The target is the Transposase Tc5 C-terminal domain-containing protein from Rotaria sordida.

Target sequence: MHSTRTLSYVGEKATLSAVRSKNKITHRYTLQPAINLAGQIVGPVFVCLQEKDGRMGERVRKNLFHANNVVTSCSSSGKLNTSLVQYWINNCLFPSLSHSRTLLLSDSWNEQSEKHGFYDEIRDGMDTDVTERNNILKLQSLTHNQLSAPVFTAMIKYAWFKAGYLDVHPGPFKTVIEVCYGFDDLQCHVRNCSSCSFIRCSYCGSILCIEHFFNNYHFH

Starting binder sequence: MIEVPGKDGDNVYVTVTDDNIDDDDDDDYLLLKDRRDGDYYRMPFDDRDAKRDFLDFLDAAAPLFRERGVVLVVPDKGGKNVIFEFDD

Folding the sequences together gives this model.
Amino acid sequence: MHSTRTLSYVGEKATLSAVRSKNKITHRYTLQPAINLAGQIVGPVFVCLQEKDGRMGERVRKNLFHANNVVTSCSSSGKLNTSLVQYWINNCLFPSLSHSRTLLLSDSWNEQSEKHGFYDEIRDGMDTDVTERNNILKLQSLTHNQLSAPVFTAMIKYAWFKAGYLDVHPGPFKTVIEVCYGFDDLQCHVRNCSSCSFIRCSYCGSILCIEHFFNNYHFH
Amino acid sequence: MIEVPGKDGDNVYVTVTDDNIDDDDDDDYLLLKDRRDGDYYRMPFDDRDAKRDFLDFLDAAAPLFRERGVVLVVPDKGGKNVIFEFDD
């Protein structure tokens, strides 16, 4: 029986939305997804927003975007402090674990495995409103959803194989670029839409503009 | 003793206690006492802030990982797995 293994990091992907017109950083945040050796994304993605006082007011919390696949918190730095590490473990990590014995593989805080993430490609196509709390959370929910599609199982297993934690090559797989951006159609396929195509959904194969993907929350 | 699937490199086994982890604020590495042979292993970090972030994570996670029986595996730059055990 294989032990379930989960990859996680702390405080790494502070996605700084450099405001393009102002070249300013308005929000930092940390993402903590988890994957297992079966090539599955497990549990919700944990998002820690940067908030100046380390907390959100009641009005902000009441109006905050929510989704079942996102757990949201905040700190003054946008990084996980002691209580937030424990919150993440109790609300994201442990509920996702299926076995009593767990090997948790964590990237060292040293390794810079810089690869253009799916989030970065979507962000580059959007305006500065992506830096707002709700836009950040909505985007992460949609990105997490797209990456959870069964077509990516072998891609995730290949990442484990290349890192030396899986002995058996998972066979042929498709990348995010091939699935989500490997199309020639120039226009959104929604009826009566002439907007530029942006993404192909990894679940249904629909080719969508930013409006129909992001603003209309194309979620599976 | 827990085995790490698929990895060929040497493992370093550290029971998480103050006696086994030597941290100097001026250094960008930790000295870790390997449980198997008592030798010290030098675990490097990119900078002192990265080391502090890691130690803060360990301190925060330790009571929860100990209760649940989680073992933390951290690959270092040299290709070794540093295996942190949270025994009572």
């Amino acid at each position: 029986m294989h032990s379930t293994r989960t990859l996680s990091y702390v405080g790494e992907k502070a996605t700084l939305s450099a405001v393009r017109s102002k070249n300013k950083i308005t929000h930092r945040y940390t993402l903590q997804p988890a994957i297992n050796l079966a090539g599955q994304i497990v549990g919700p993605v944990f998002v820690c927003l940067q908030e100046k006082d380390g907390r959100m007011g009641e009005r902000v919390r009441k109006n905050l975007f929510h989704a079942n696949n996102v757990v949201t918190s905040c700190s003054s730095s946008g990084k996980l402090n002691t209580s937030l590490v424990q919150y993440w473990i109790n609300n994201c990590l442990f509920p996702s674990l299926s076995h009593s014995r767990t090997l948790l593989l964590s990237d060292s805080w040293n390794e810079q495995s810089e690869k253009h993430g799916f989030y970065d490609e979507i962000r580059d196509g959007m305006d500065t409103d992506v830096t707002e709390r709700n836009n950040i959370l909505k985007l992460q929910s949609l990105t997490h959803n797209q990456l959870s599609a069964p077509v990516f199982t072998a891609m995730i297993k290949y990442a484990w194989f290349k890192a030396g934690y899986l002995d058996v090559h998972p066979g042929p797989f498709k990348t995010v670029i091939e699935v989500c951006y490997g199309f020639d159609d120039l226009q959104c396929h929604v009826r009566n839409c002439s907007s530029c195509s942006f993404i192909r959904c990894s679940y249904c194969g629909s080719i969508l503009c930013i409006e129909h993907f992001f603003n209309n929350y194309h979620f599976h | 003793m827990i085995e790490v699937p698929g990895k060929d490199g040497d493992n370093v086994y550290v029971t998480v206690t103050d006696d086994n982890i030597d941290d100097d604020d001026d250094d960008d590495y930790l000295l870790l006492k390997d449980r198997r042979d008592g030798d010290y292993y030098r675990m490097p970090f990119d900078d002192r802030d990265a080391k502090r972030d890691f130690l803060d994570f360990l301190d925060a996670a330790a009571p929860l990982f100990r209760e649940r029986g989680v073992v933390l595996v951290v690959p270092d730059k040299g290709g070794k797995n540093v295996i942190f055990e949270f025994d009572d």

All structures and binding effects described here are computed estimates, and it would take experiments to confirm them.

With p.Ala61Pro + p.Val73Phe in the binder, predicted binding is far weaker, and no reliable arrangement of the complex emerges. Val73 originally lies against the target's Leu103 and Leu105, while its backbone hydrogen-bonds to Leu104 and Ser106. A phenyl ring may crowd that strand pairing. Ala61 only grazes the target, but it sits in a helix that proline could kink, so either mutation might be responsible.

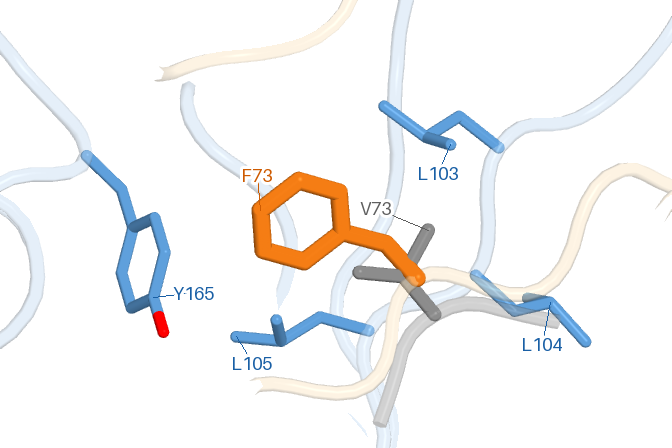
p.Val73Phe near the target's Leu103, Leu104, Leu105 and Tyr165, with the old side chain in gray, the new one in orange and target residues in blue. Dashes in these pictures mark polar contacts in a single prediction; the text goes by what most predictions agree on, which may be fewer bonds.

The variant p.Ala60Leu + p.Asp76Arg makes the modelled interface deteriorate. Ala60, in the binder's helix, touches the target's Thr82 and Val85 and makes a backbone hydrogen bond to Gln86. Leucine keeps only Thr82, and the binder's nearby Phe57 loses the target's Trp88, suggesting that the extra bulk disturbs the helix's fit. Arg76 adds a hydrogen bond to the target's Asn110, but the starting design remains the parent sequence.

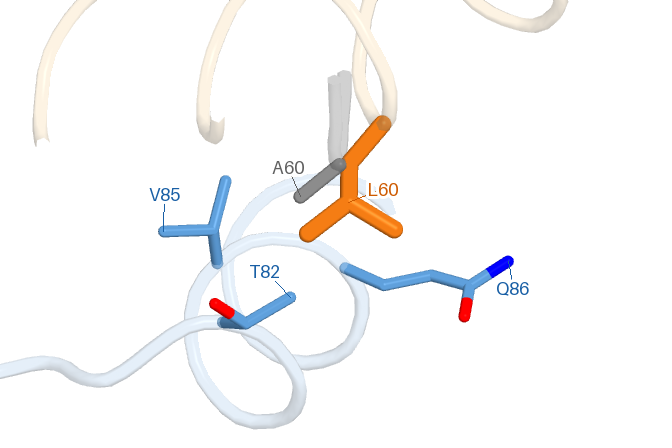
p.Ala60Leu beside the target's Thr82, Val85 and Gln86.

Predicted binding is about the same with p.Phe57Tyr + p.Leu72Met + p.Lys77Tyr. Tyr57 meets the target's Val85, Trp88 and Trp109 just as phenylalanine does, so there seems to be room for a hydroxyl. Met72 stays hydrophobic but trades the target's Leu104 for Ser106, and Tyr77 gives up lysine's contact with Asn110. The parent sequence stays.

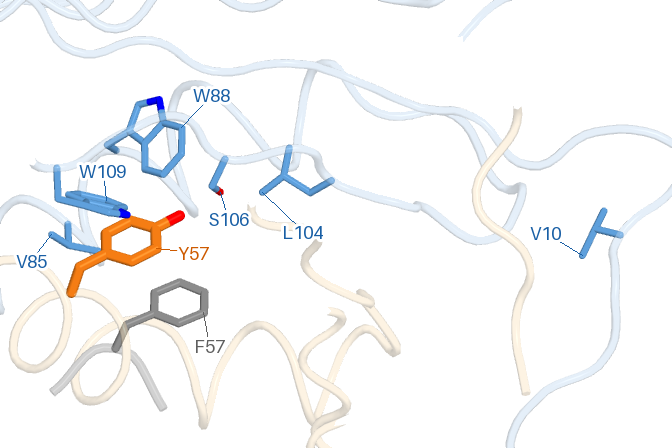
p.Phe57Tyr with target residues including Val85, Trp88 and Trp109.

Introducing p.Pro5Gln + p.Arg68Met + p.Val73Ile weakens predicted binding sharply, leaving the binder's placement uncertain. Pro5 makes only glancing contacts, though it may stiffen its loop. Arg68 rests against the target's Phe94 and Leu97, and methionine would keep the long hydrocarbon stem but lose the polar tip. Isoleucine enlarges the paired strand's Val73 only slightly, and its effect cannot be separated from the others.

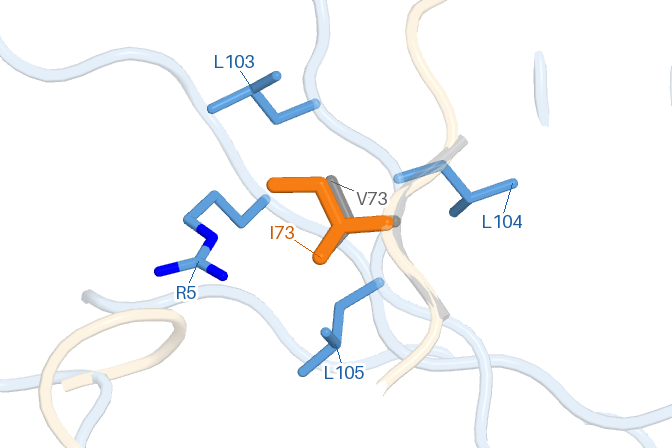
p.Val73Ile, overlaid on the parent's pose, with target residues including Leu103, Leu104 and Leu105.

The modelled interface deteriorates badly with p.Ala50Phe + p.Val70Thr + p.Val74Asp, and no dependable docking is found. In the parent, the binder's Val70 touches the target's Phe94, Val74 touches Ser108, and Ala50 just reaches Trp109 and Asn110. Swapping valines for a hydroxyl and a charge plausibly makes the strand costlier to bury, although the large ring at position 50 could also interfere.

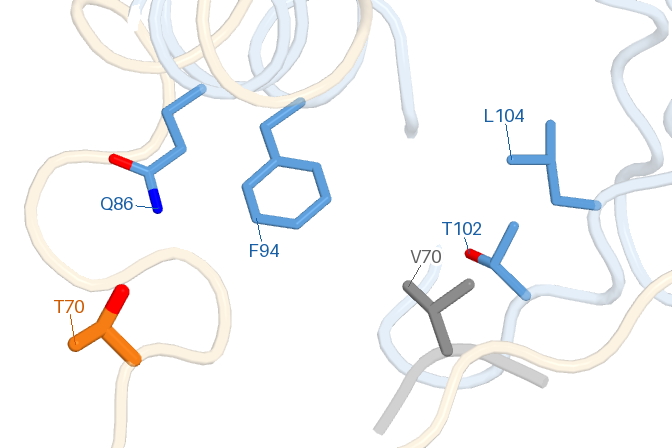
p.Val70Thr, superimposed on the parent's pose, with the target's Gln86, Phe94, Thr102 and Leu104.

With p.Ala50Leu + p.Asn81Asp, predicted binding is stronger. Leucine extends from the binder's helix to lie against the target's Trp109, which alanine hardly reaches, and a tryptophan ring is a natural partner for a hydrophobic side chain. Asp81 retains asparagine's hydrogen bond to the target's Tyr165 and now nestles against that residue too. Either or both may account for the gain, and this variant becomes the parent sequence.

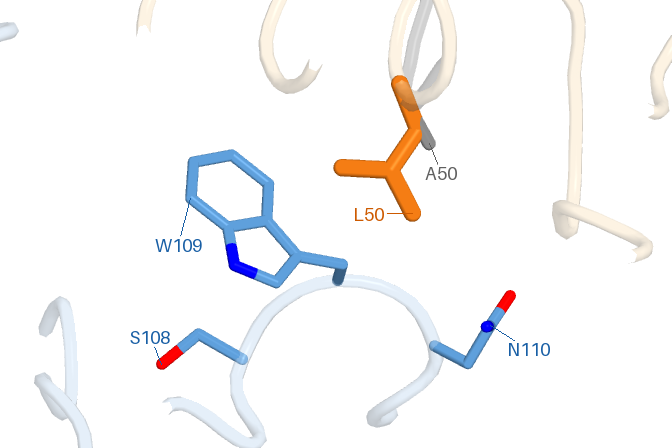
p.Ala50Leu next to the target's Ser108, Trp109 and Asn110.

For p.Ile2Trp + p.Gly6Tyr + p.Val70Gln, predicted binding is much weaker and the complex cannot be modelled with confidence. The binder's Ile2 normally contacts the target's Arg101 and Leu103, while Gly6 skims the loop around Tyr165. Large rings may not fit at these positions, and Gln70 would offer a polar amide to the target's Phe94 in place of valine's hydrophobic surface.

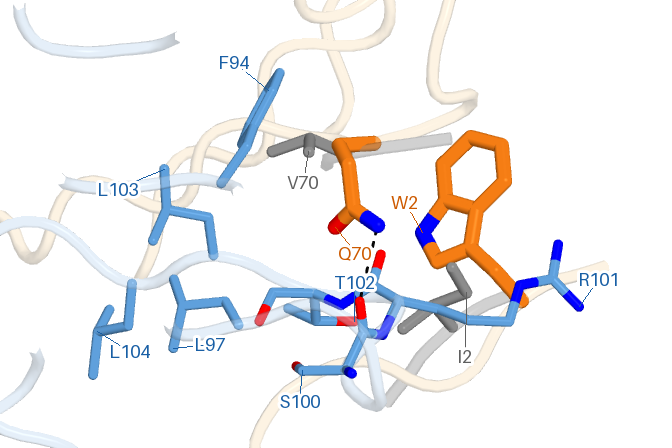
p.Val70Gln and p.Ile2Trp with target residues including Phe94, Arg101 and Leu103.

The pair p.Asp46Glu + p.Leu72Asp causes the modelled interface to deteriorate severely, and the binder adopts a different pose. Asp46's backbone hydrogen bond to the target's Asn110 disappears, as does Leu72's contact with Leu104, and neither replacement finds a lasting partner. Putting a charge against a leucine is the likelier culprit, since it would shed water with nothing to compensate.

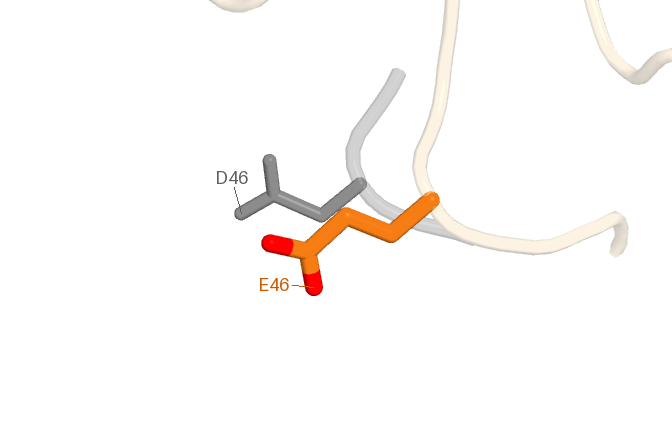
p.Asp46Glu, with the old binder overlaid on the new pose and no target residue near enough to draw.

Combining p.Phe45Val + p.Phe65Trp + p.Arg68Ala leaves predicted binding far weaker, with no trustworthy placement. The binder's Phe65 sits among the target's Ile89, Leu93, Phe94 and Leu104, a hydrophobic pocket that tryptophan may overfill. Alanine would remove Arg68's cover over the target's Phe94 and Leu97, along with its hydrogen bond to the Ser98 backbone. Phe45 has only marginal contacts to lose.

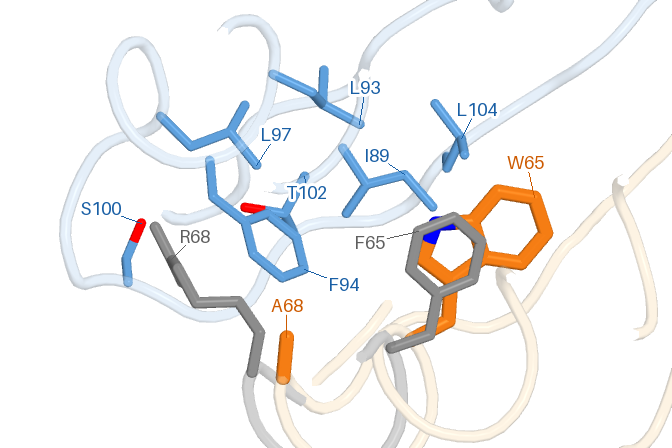
p.Phe65Trp and p.Arg68Ala with target residues including Ile89, Leu93, Phe94, Leu97 and Leu104.

Under p.Gly69His + p.Val70Trp, the modelled interface deteriorates greatly. His69 gains a backbone hydrogen bond to the target's Arg101, and Trp70 spreads beyond Phe94 to Leu93, Leu97, Arg101 and Thr102, hydrogen-bonding to the last. However, the binder's Phe65 loses the target's Leu93 and Phe94. Tryptophan appears to displace a well-seated neighbour, a reminder that one residue's new contacts can come at another's expense.

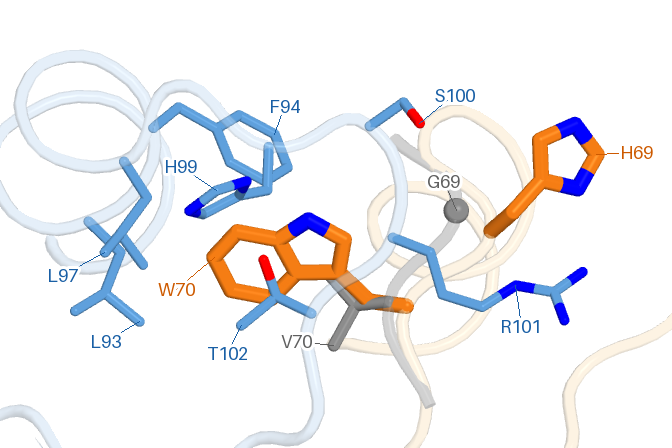
p.Val70Trp and p.Gly69His with target residues including Leu93, Phe94, Leu97, Arg101 and Thr102.

Predicted binding becomes much weaker with p.Glu3Val + p.Phe65Ile. Isoleucine keeps only the target's Ile89 from the pocket that Phe65 fills. The binder shifts, its Val4 and Lys7 leaving the target's Tyr165 and its Leu50 leaving Trp109. Position 3 is peripheral before and after, so the underfilled pocket is the more plausible cause.

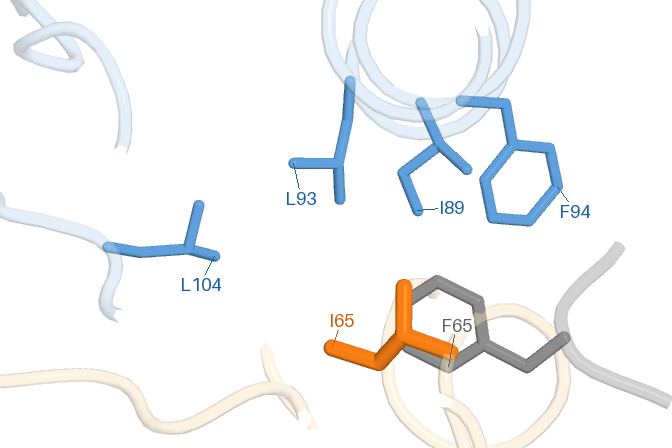
p.Phe65Ile with the target's Ile89, Leu93, Phe94 and Leu104.

The mutations p.Phe54Tyr + p.Ala60Gly + p.Val73Asp make predicted binding far weaker, and the binder has no well-defined position. Tyr54 adds a hydroxyl to a ring that meets the target's Trp109. Gly60 removes the methyl facing Thr82 and Val85 and may loosen the binder's helix, while Asp73 would put a charge against the target's Leu103 and Leu105. Any of these could contribute.

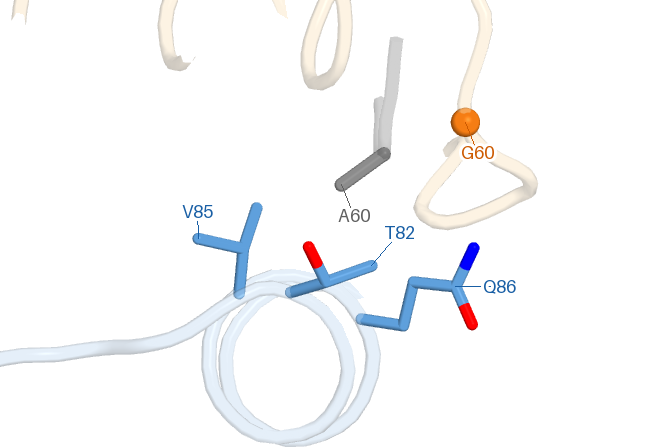
p.Ala60Gly, laid over the parent's pose, with the target's Thr82, Val85 and Gln86.

With p.Met43Arg + p.Asp53Glu + p.Val71Ala, the modelled interface improves. Arg43 hydrogen-bonds to the target's Asn110, where methionine has no stable partner. Glu53 restores a salt bridge to the target's Lys79 that Asp53 makes in the starting design but lacks in the parent, perhaps helped by its longer reach. Ala71 loses side-chain contact with the target's Leu103 yet preserves the backbone hydrogen bonds to Thr102 and Leu104. All three mutations pass together into the new parent sequence.

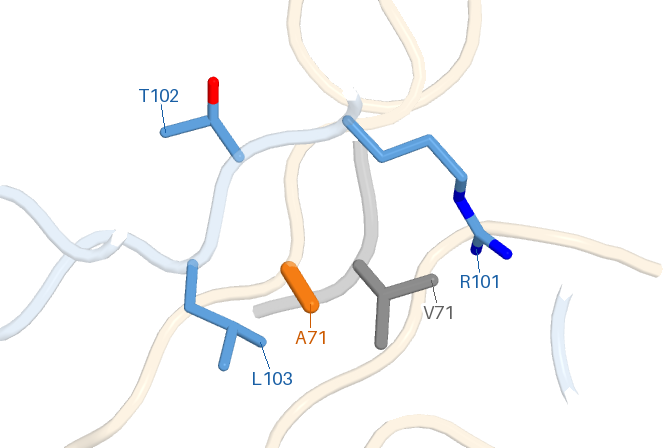
p.Val71Ala alongside the target's Arg101, Thr102 and Leu103.

The modelled interface holds roughly steady with p.Phe57Tyr + p.Lys77Leu + p.Asp87Glu. Tyrosine again preserves the contacts with the target's Val85, Trp88 and Trp109. Leu77 exchanges a salt bridge with the target's Glu111 for contact with Asn110, and Glu87 drops aspartate's bridge to Arg101. Those charge pairs seem dispensable here, possibly because water competes for them. The parent sequence is retained.

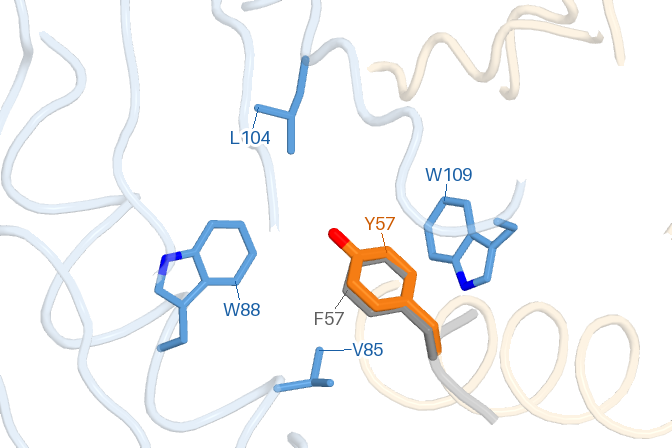
p.Phe57Tyr among the target's Val85, Trp88, Leu104 and Trp109.

In the variant p.Ala61Gln + p.Arg68Gln + p.Asp87Phe, predicted binding is far weaker. Gln61 reaches the target's Gln86, while the binder's Glu53, Phe57 and Ala60 lose Lys79, Trp88 and Thr82 respectively, as though the helix were nudged aside. Gln68 keeps the target's Phe94 but loses Leu97 and the Ser98 hydrogen bond. Phe87 forfeits the bridge to Arg101, but the previous variant tolerates that loss, which points toward the helix mutations.

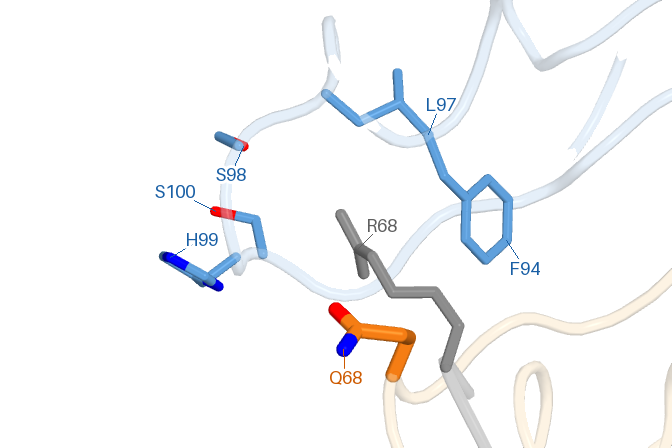
p.Arg68Gln near the target's Phe94, Leu97 and Ser98.

Predicted binding changes little with p.Val12Ile + p.Asp46Asn + p.Phe54Leu. Asn46 replaces a like-charge encounter with the target's Glu111 by a hydrogen bond, Leu54 maintains contact with Trp109, and position 12 stays out of the interface. Relieving repulsion looks helpful, but the binder's Asp81 also loses its packing with the target's Tyr165, and no net gain appears. The parent sequence stands.

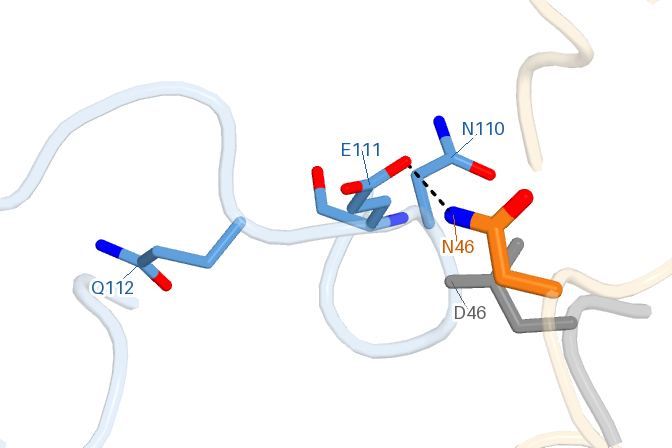
p.Asp46Asn beside the target's Asn110, Glu111 and Gln112.

The modelled interface deteriorates with p.Lys7Val + p.Phe57Trp + p.Leu72Phe. The shorter Val7 no longer reaches the target's Tyr165. Trp57 retains Val85, Trp88 and Trp109 as partners, and Phe72 adds the target's Ser106 to Leu104. Meanwhile, the binder's Pro5 loses the target's Leu37, and Pro75 loses its backbone hydrogen bond to Asn110. The larger rings may disturb the fit, though the contacts single out no one mutation.

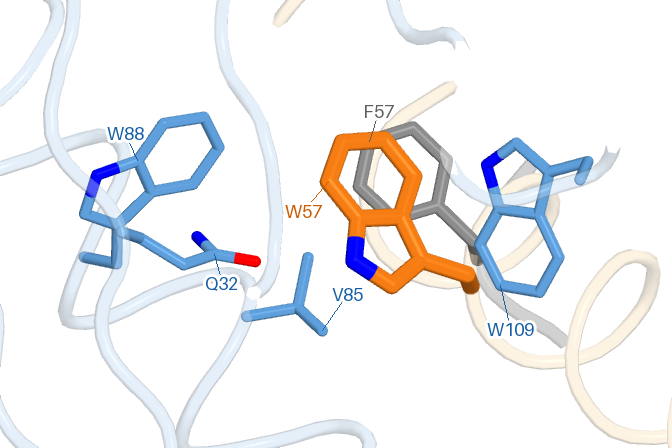
p.Phe57Trp with the target's Gln32, Val85, Trp88 and Trp109.

With p.Asp25Glu + p.Phe54Leu, predicted binding is essentially unchanged, so the parent sequence is kept. Position 25 has no consistent target contact in either form. Leu54 again takes phenylalanine's place against the target's Trp109, which the binder's Leu72 now touches as well. Position 54 apparently works with hydrophobic bulk even without an aromatic ring.

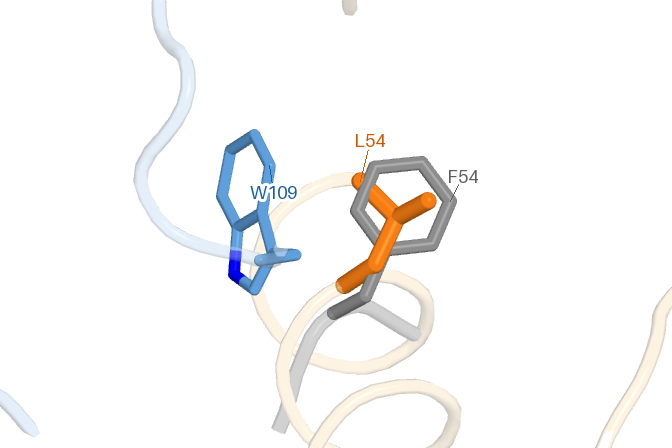
p.Phe54Leu against the target's Trp109.

The best design overall carries p.Met43Arg + p.Ala50Leu + p.Asp53Glu + p.Val71Ala + p.Asn81Asp. It has a confidently modelled interface and stronger predicted binding than the starting design.

Final binder sequence: MIEVPGKDGDNVYVTVTDDNIDDDDDDDYLLLKDRRDGDYYRRPFDDRDLKREFLDFLDAAAPLFRERGVALVVPDKGGKDVIFEFDD

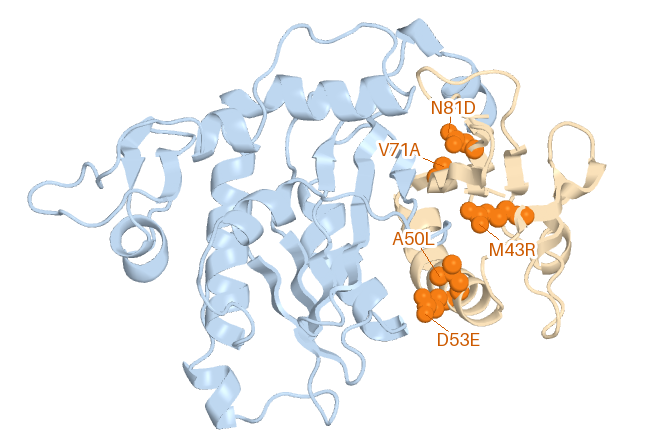
The whole final complex, with the target in pale blue, the binder in pale orange and the side chains that differ from the start as orange spheres.

The predictions favor a binder that lays a helix over this target's hydrophobic surface and pairs a strand with its Thr102 to Ser106 segment. On the helix, they favor Phe65 in the pocket formed by the target's Ile89, Leu93, Phe94 and Leu104, with Arg68 along the rim and small alanines at positions 60 and 61. The target's Trp109 suits hydrophobic company: leucine at binder position 50, phenylalanine or leucine at 54, and phenylalanine or tyrosine at 57. On the strand, the preferred pattern is valine at 70, 73 and 74 and leucine or methionine at 72, while alanine suffices at 71, where the backbone does the bonding.

Around this core, the favored design pairs its Arg43, Glu53 and Asp81 with the target's Asn110, Lys79 and Tyr165 respectively, and keeps Lys7 against Tyr165. Because the mutations come in groups, these individual preferences remain inferences. Taken together, the predictions argue against charges on the strand's hydrophobic positions, proline or glycine in the contacting helix, a larger or smaller side chain at 65, and bulky residues that crowd well-fitted neighbours.